# Side-chain choices for a minibinder against a DUF433 protein

The target is a DUF433 domain-containing protein from Halobacteria.

Target sequence: MATQQYRIVSAEDSDIHEEPHIEGSRVTVRDVHGRVEQRGLAPERVAERYNLDIANVYEALAYYHNNPEEMRRVEKRHDRAAAEARERSSLTPPES

The binder is a 64-residue minibinder with this starting sequence: MTLAEPEREHRRPMRDYTESFQSTVRRAGGRPARRVVRAFLESVGALNRVLARHRREAARAAAQ

The site on the target is mostly helical. It combines nonpolar and aromatic residues, including Val36, Pro43, Ile54, Tyr58, Leu61 and Ala62, with acidic ones such as Glu37, Glu44, Glu48, Asp53 and Glu59, and the polar His65 and Asn66. The binder faces it with two helices.

Every structure and outcome here is a computed view of the interface, not a laboratory measurement. Each trial makes one substitution in the running best, which at first is the starting design.

## 1. F21V

Briefly, what is F21V expected to do to binding?

Prediction: It impairs it severely. Binder Phe21, on the first helix, rests against target Tyr58 and hydrogen-bonds to it through the backbone. With valine, the binder cannot be placed reliably on the target. A short, β-branched side chain probably fills the ring's space poorly and suits a helix less well. Phe21 stays.

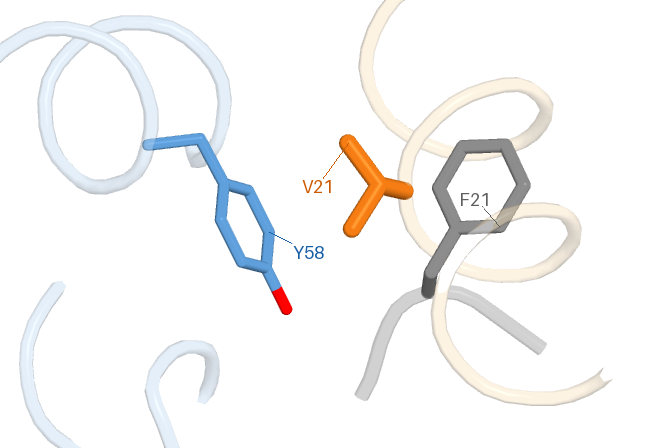
F21V beside target Tyr58, with the old side chain gray, the new one orange and the target blue. Here and below, any dashes link polar atoms that lie close in one sampled model; some don't hold up in repeat predictions, and the text doesn't count them.

## 2. R35Q

If R35Q goes into the binder, is the modelled complex more or less stable?

Prediction: About equally stable. Binder Arg35, on the second helix, touches target Tyr6 and Ala55 and forms a salt bridge with Asp53. Glutamine keeps only the Tyr6 contact, which suggests that the salt bridge is dispensable. The running best keeps Arg35.

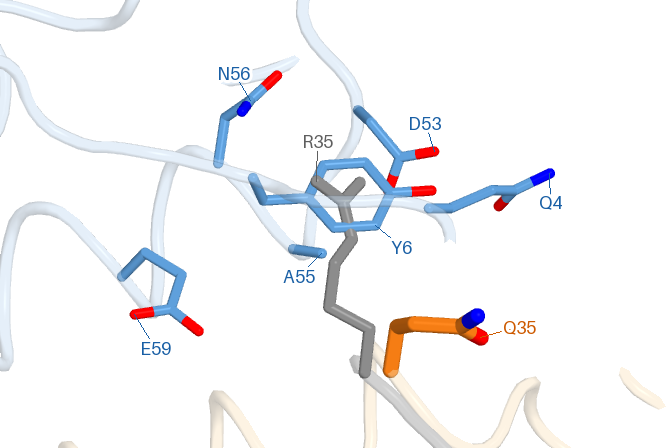
R35Q among target residues including Tyr6, Asp53 and Ala55.

## 3. R35L

Is the effect of R35L on predicted affinity positive, negative or null?

Prediction: Strongly negative. Where arginine reaches target Tyr6, Ala55 and Asp53, leucine leaves the binder without a dependable placement. Lost charge alone cannot explain this, since glutamine is also neutral. More likely, a position near target carboxylates needs a polar side chain. Arg35 stays.

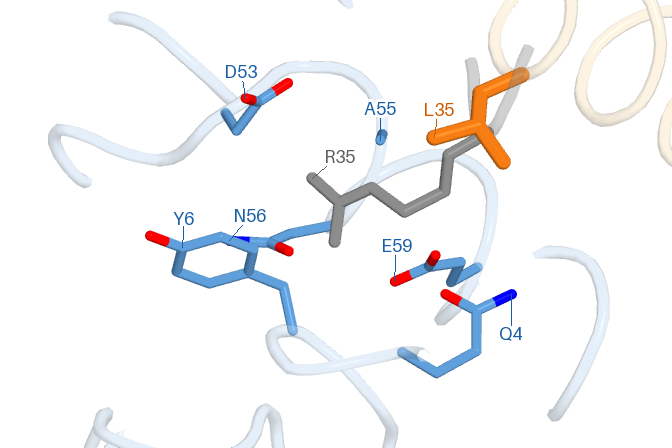
R35L laid onto the earlier design's pose, near target Tyr6, Asp53, Ala55 and Glu59.

## 4. S43E

Is S43E something I'd regret ordering, going by predicted binding?

Prediction: Probably, as computed binding gets worse. Binder Ser43, on the second helix, sits against target Ala62, and with glutamate the arrangement of the complex becomes uncertain. A carboxylate is plausibly a poor match for a nonpolar spot on an acidic target. The substitution is dropped.

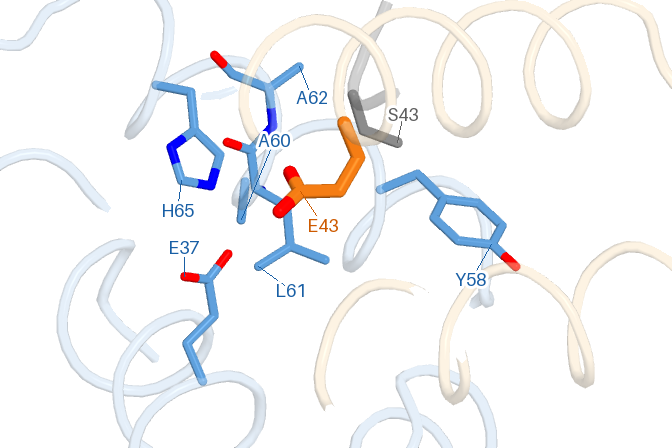
S43E laid onto the earlier design's pose, near target Tyr58, Leu61, Ala62 and His65.

## 5. A39I

Briefly, what is A39I expected to do to binding?

Prediction: It impairs it severely. Binder Ala39, on the second helix, lies against target Tyr58 and Glu59. The isoleucine variant has no well-defined position on the target. The helices probably approach so closely here that a methyl group fits but a bulky branch does not. Ala39 stays.

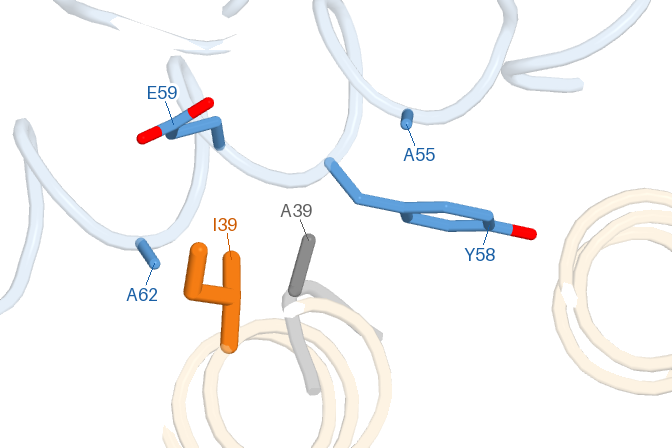
A39I with target Ala55, Tyr58, Glu59 and Ala62.

## 6. Y17Q

If Y17Q goes into the binder, is the modelled complex more or less stable?

Prediction: Much less stable. Binder Tyr17, on the first helix, nestles against target Val36, Pro43 and Leu61 and hydrogen-bonds to Glu37. With glutamine, no convincing complex emerges. An amide can form hydrogen bonds, but presumably cannot cover this nonpolar patch as the ring does. Tyr17 stays.

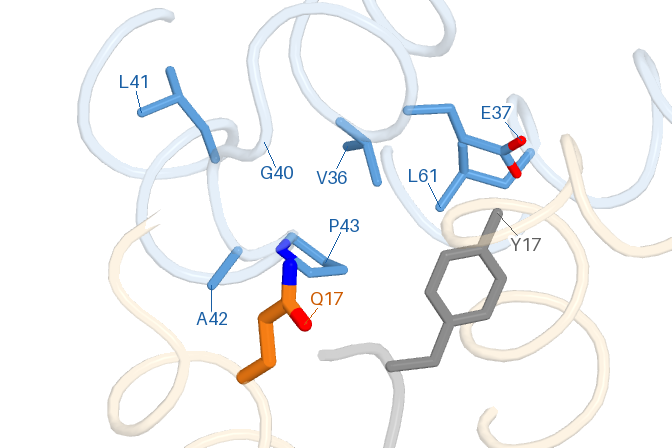
Y17Q laid onto the earlier design's pose, near target Val36, Glu37, Pro43 and Leu61.

## 7. Y17H

Is the effect of Y17H on predicted affinity positive, negative or null?

Prediction: Strongly negative. Histidine keeps a ring at binder position 17, yet the binder's placement is too uncertain to assign contacts. Being smaller and more polar than tyrosine, it may neither cover target Val36, Pro43 and Leu61 nor reach Glu37. The running best is unchanged.

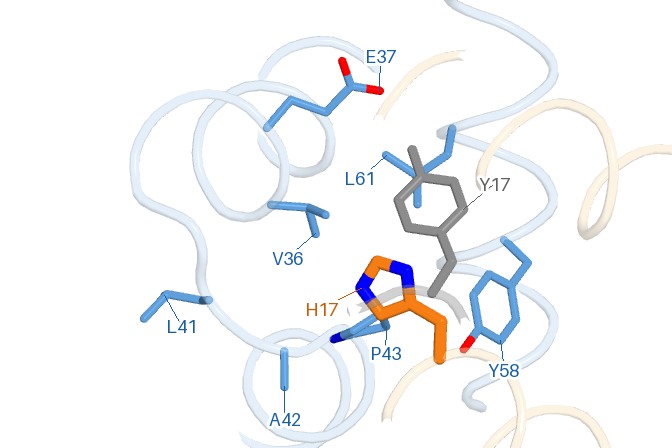
Y17H among target residues including Val36, Glu37, Pro43 and Leu61.

## 8. D16F

Is D16F something I'd regret ordering, going by predicted binding?

Prediction: Not really, as computed binding is about the same. Binder Asp16, on the first helix, only grazes target Gly40 and Pro43. Phenylalanine makes fuller contact with Gly40, but this apparently peripheral contact brings no clear benefit. Asp16 stays.

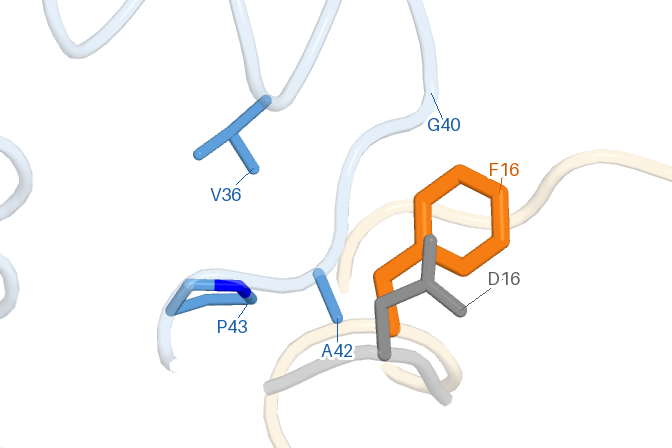
D16F with target Val36, Gly40, Ala42 and Pro43.

## 9. Y17R

Briefly, what is Y17R expected to do to binding?

Prediction: It impairs it severely. Arginine could in principle pair with target Glu37, the hydrogen-bond partner of binder Tyr17, but the variant finds no reliable fit. As with glutamine and histidine, the likely problem is a polar group replacing a broad ring beside target Val36, Pro43 and Leu61. Tyr17 is retained.

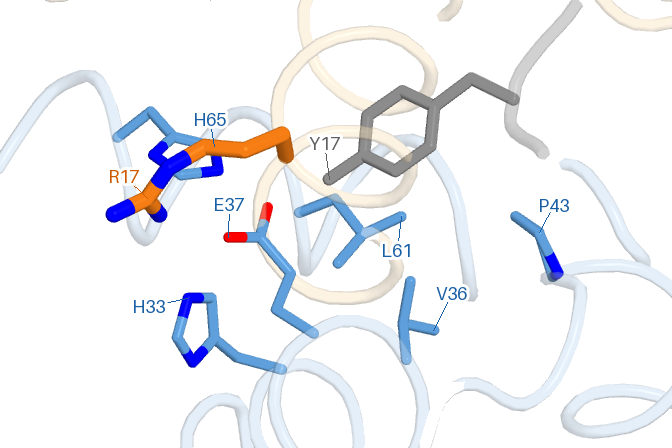
Y17R laid onto the earlier design's pose, near target Val36, Glu37, Pro43 and Leu61.

## 10. S43L

If S43L goes into the binder, is the modelled complex more or less stable?

Prediction: Much more stable. Binder Ser43 touches only target Ala62, whereas leucine also reaches Tyr58 and Leu61. Filling this nonpolar space probably explains the gain, and fits the poor showing of glutamate here.

Elsewhere, binder Ser20 gains a hydrogen bond to target Glu44, while binder Ser23 loses its hydrogen bond and Arg27 its salt bridge to that residue. Binder Pro13 also eases away from target Glu37. S43L is carried forward in the new running best.

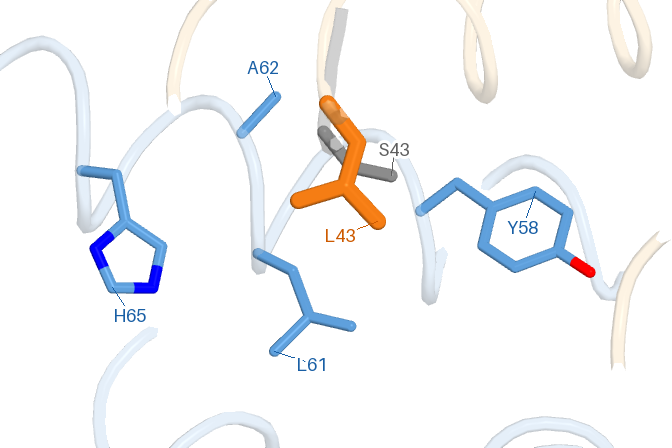
S43L with target Tyr58, Leu61, Ala62 and His65.

## 11. L47F

Is the effect of L47F on predicted affinity positive, negative or null?

Prediction: Negative. Binder Leu47, on the second helix, leans on target His65, and so does phenylalanine. Binder Arg12 even gains a hydrogen bond to the backbone of target Glu37. These contacts do not explain the decline. Leu47 stays.

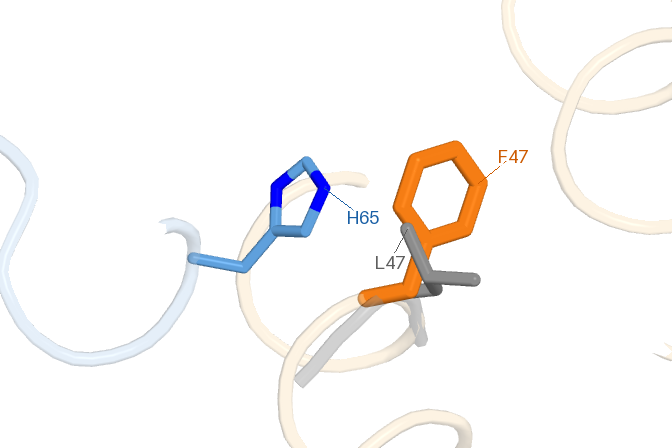
L47F beside target His65.

## 12. Y17F

Is Y17F something I'd regret ordering, going by predicted binding?

Prediction: Probably, as computed binding gets worse. Phenylalanine preserves the contacts of binder Tyr17 with target Val36, Glu37, Pro43 and Leu61, but loses the hydrogen bond to Glu37. Only the hydroxyl is removed, so that bond appears to matter in addition to the ring. Tyr17 stays.

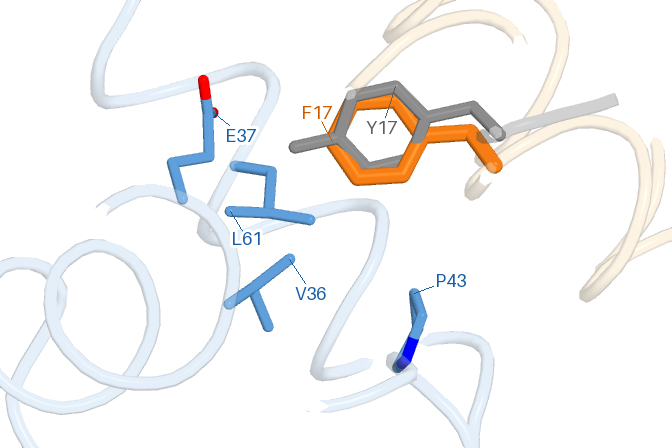
Y17F with target Val36, Glu37, Pro43 and Leu61.

## 13. T24V

Briefly, what is T24V expected to do to binding?

Prediction: It has essentially no effect. Binder Thr24, on the first helix, just brushes target Ile54 and Tyr58. Valine swaps a hydroxyl for a methyl group and settles against Ile54, perhaps burying too little extra surface to matter. Thr24 stays.

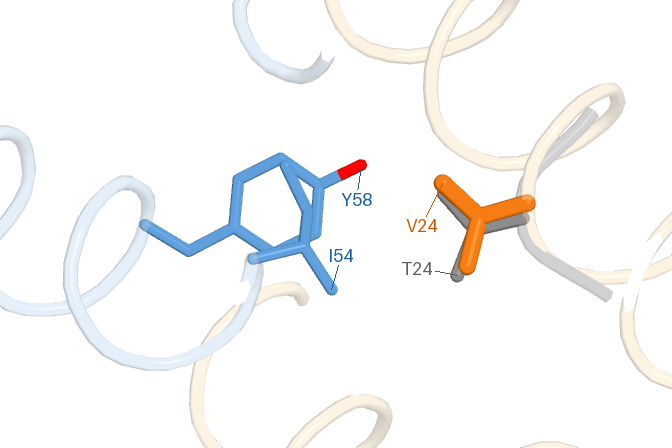
T24V with target Ile54 and Tyr58.

## 14. V50Q

If V50Q goes into the binder, is the modelled complex more or less stable?

Prediction: About equally stable. Binder Val50, on the second helix, makes nonpolar contact with target His65, while glutamine hydrogen-bonds to it. Histidine can accept either kind of partner, and the trade seems even. The running best keeps Val50.

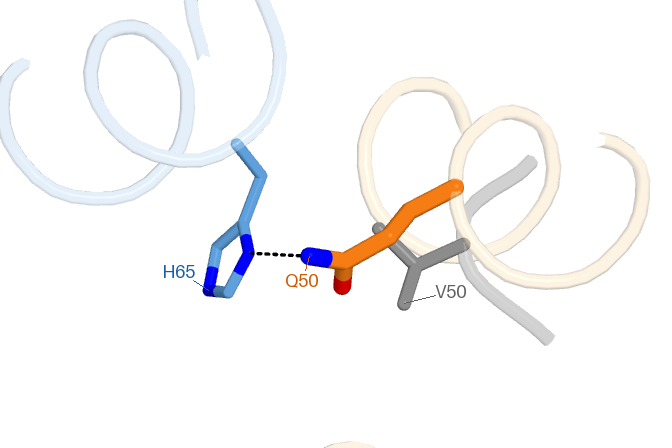
V50Q beside target His65.

## 15. S23R

Is the effect of S23R on predicted affinity positive, negative or null?

Prediction: Positive. In the running best, binder Ser23 on the first helix has no consistent contact with the target. Arginine forms a salt bridge with target Glu44, and its reach and positive charge probably account for the gain. S23R joins S43L in the running best.

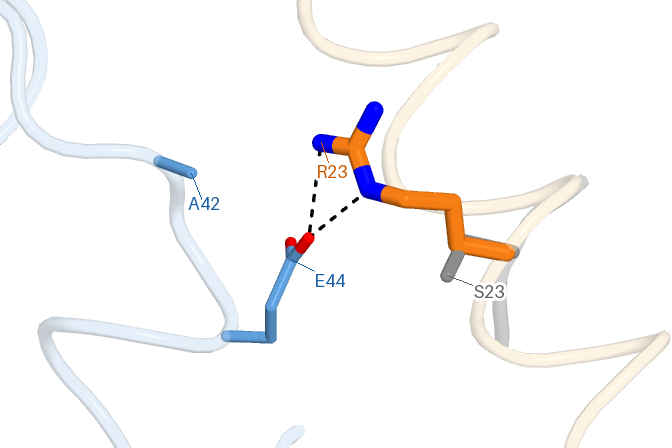
S23R with target Ala42 and Glu44.

## 16. F21Y

Is F21Y something I'd regret ordering, going by predicted binding?

Prediction: Not really, as computed binding is about the same. Either residue at binder position 21 makes the backbone hydrogen bond to target Tyr58. Taken with the valine result, this suggests that the position needs aromatic bulk and gains nothing from a hydroxyl. Phe21 stays.

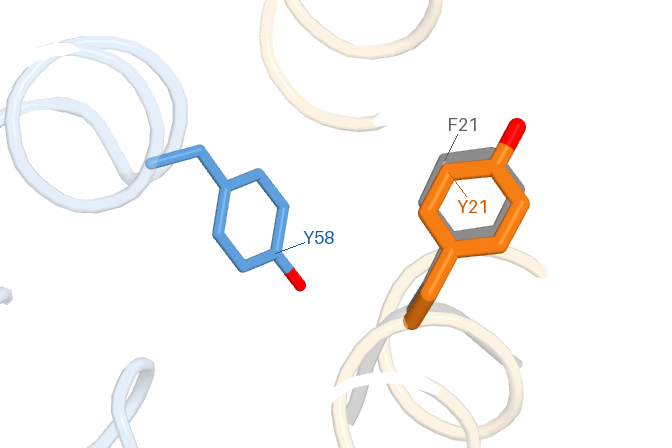
F21Y beside target Tyr58.

## 17. P13L

Briefly, what is P13L expected to do to binding?

Prediction: It improves it. Binder Pro13 scarcely reaches target Glu37, whereas leucine rests against it. Replacing proline may also steady the first helix, and the trial cannot separate these effects. The gain comes even though binder Glu9 now sits near the like-charged target Glu37. P13L enters the running best.

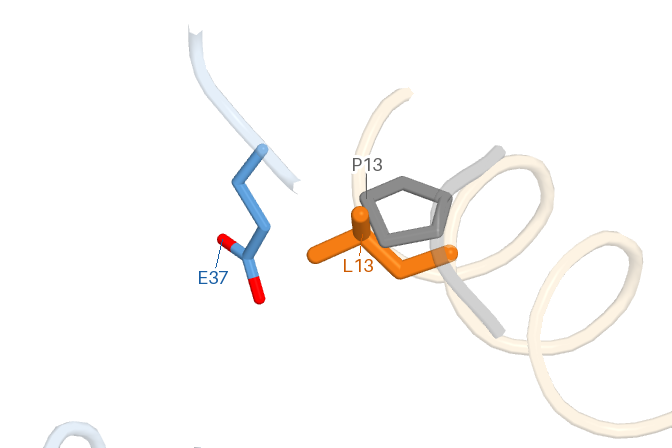
P13L beside target Glu37.

## 18. R27K

If R27K goes into the binder, is the modelled complex more or less stable?

Prediction: About equally stable. Binder Arg27, on the first helix, now forms a salt bridge with target Glu48, and lysine does the same. Either long, positive side chain seems to serve. Arg27 stays.

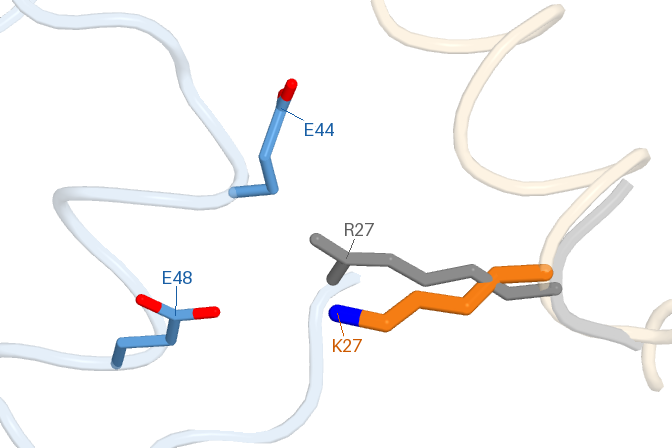
R27K with target Glu44 and Glu48.

## What this target wants from a binder

The best design overall carries P13L, S23R and S43L. It ranks far above the start, and its interface is predicted with confidence.

Final sequence: MTLAEPEREHRRLMRDYTESFQRTVRRAGGRPARRVVRAFLELVGALNRVLARHRREAARAAAQ

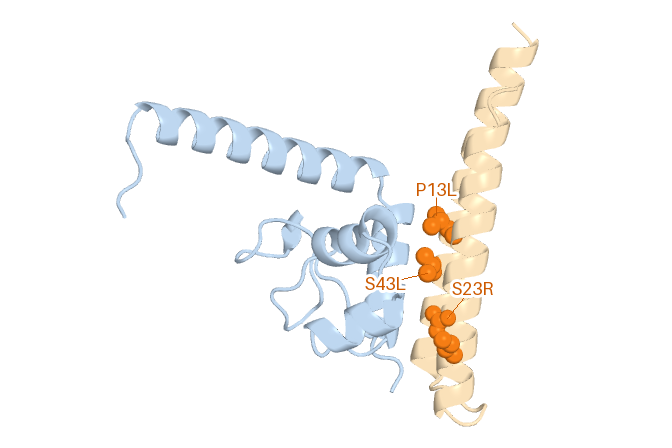
The whole final complex, with the target pale blue, the binder pale orange and the side chains changed by P13L, S23R and S43L as orange spheres.

The predictions favor a closely fitted, largely nonpolar center. Binder position 17 does best with tyrosine, which covers target Val36, Pro43 and Leu61 and hydrogen-bonds to Glu37. Binder position 21 favors an aromatic ring, position 39 a small residue against target Tyr58, and position 43 a leucine against target Leu61 and Ala62.

Around that center, they favor binder Leu13 against target Glu37 and positive side chains facing glutamates: arginine at 23 for target Glu44, and arginine or lysine at 27 for target Glu48. Binder position 35 appears to need a polar residue. In the final design its arginine pairs with target Glu59, although it lies near the like-charged target Arg7. Binder positions 16, 24 and 50 tolerate the substitutions tried without benefit, so a new contact alone does not ensure better predicted binding.

On the binder, the predictions argue against losing the ring or hydroxyl of Tyr17, shrinking Phe21 to valine, enlarging Ala39 to isoleucine, and placing leucine at 35, glutamate at 43 or phenylalanine at 47.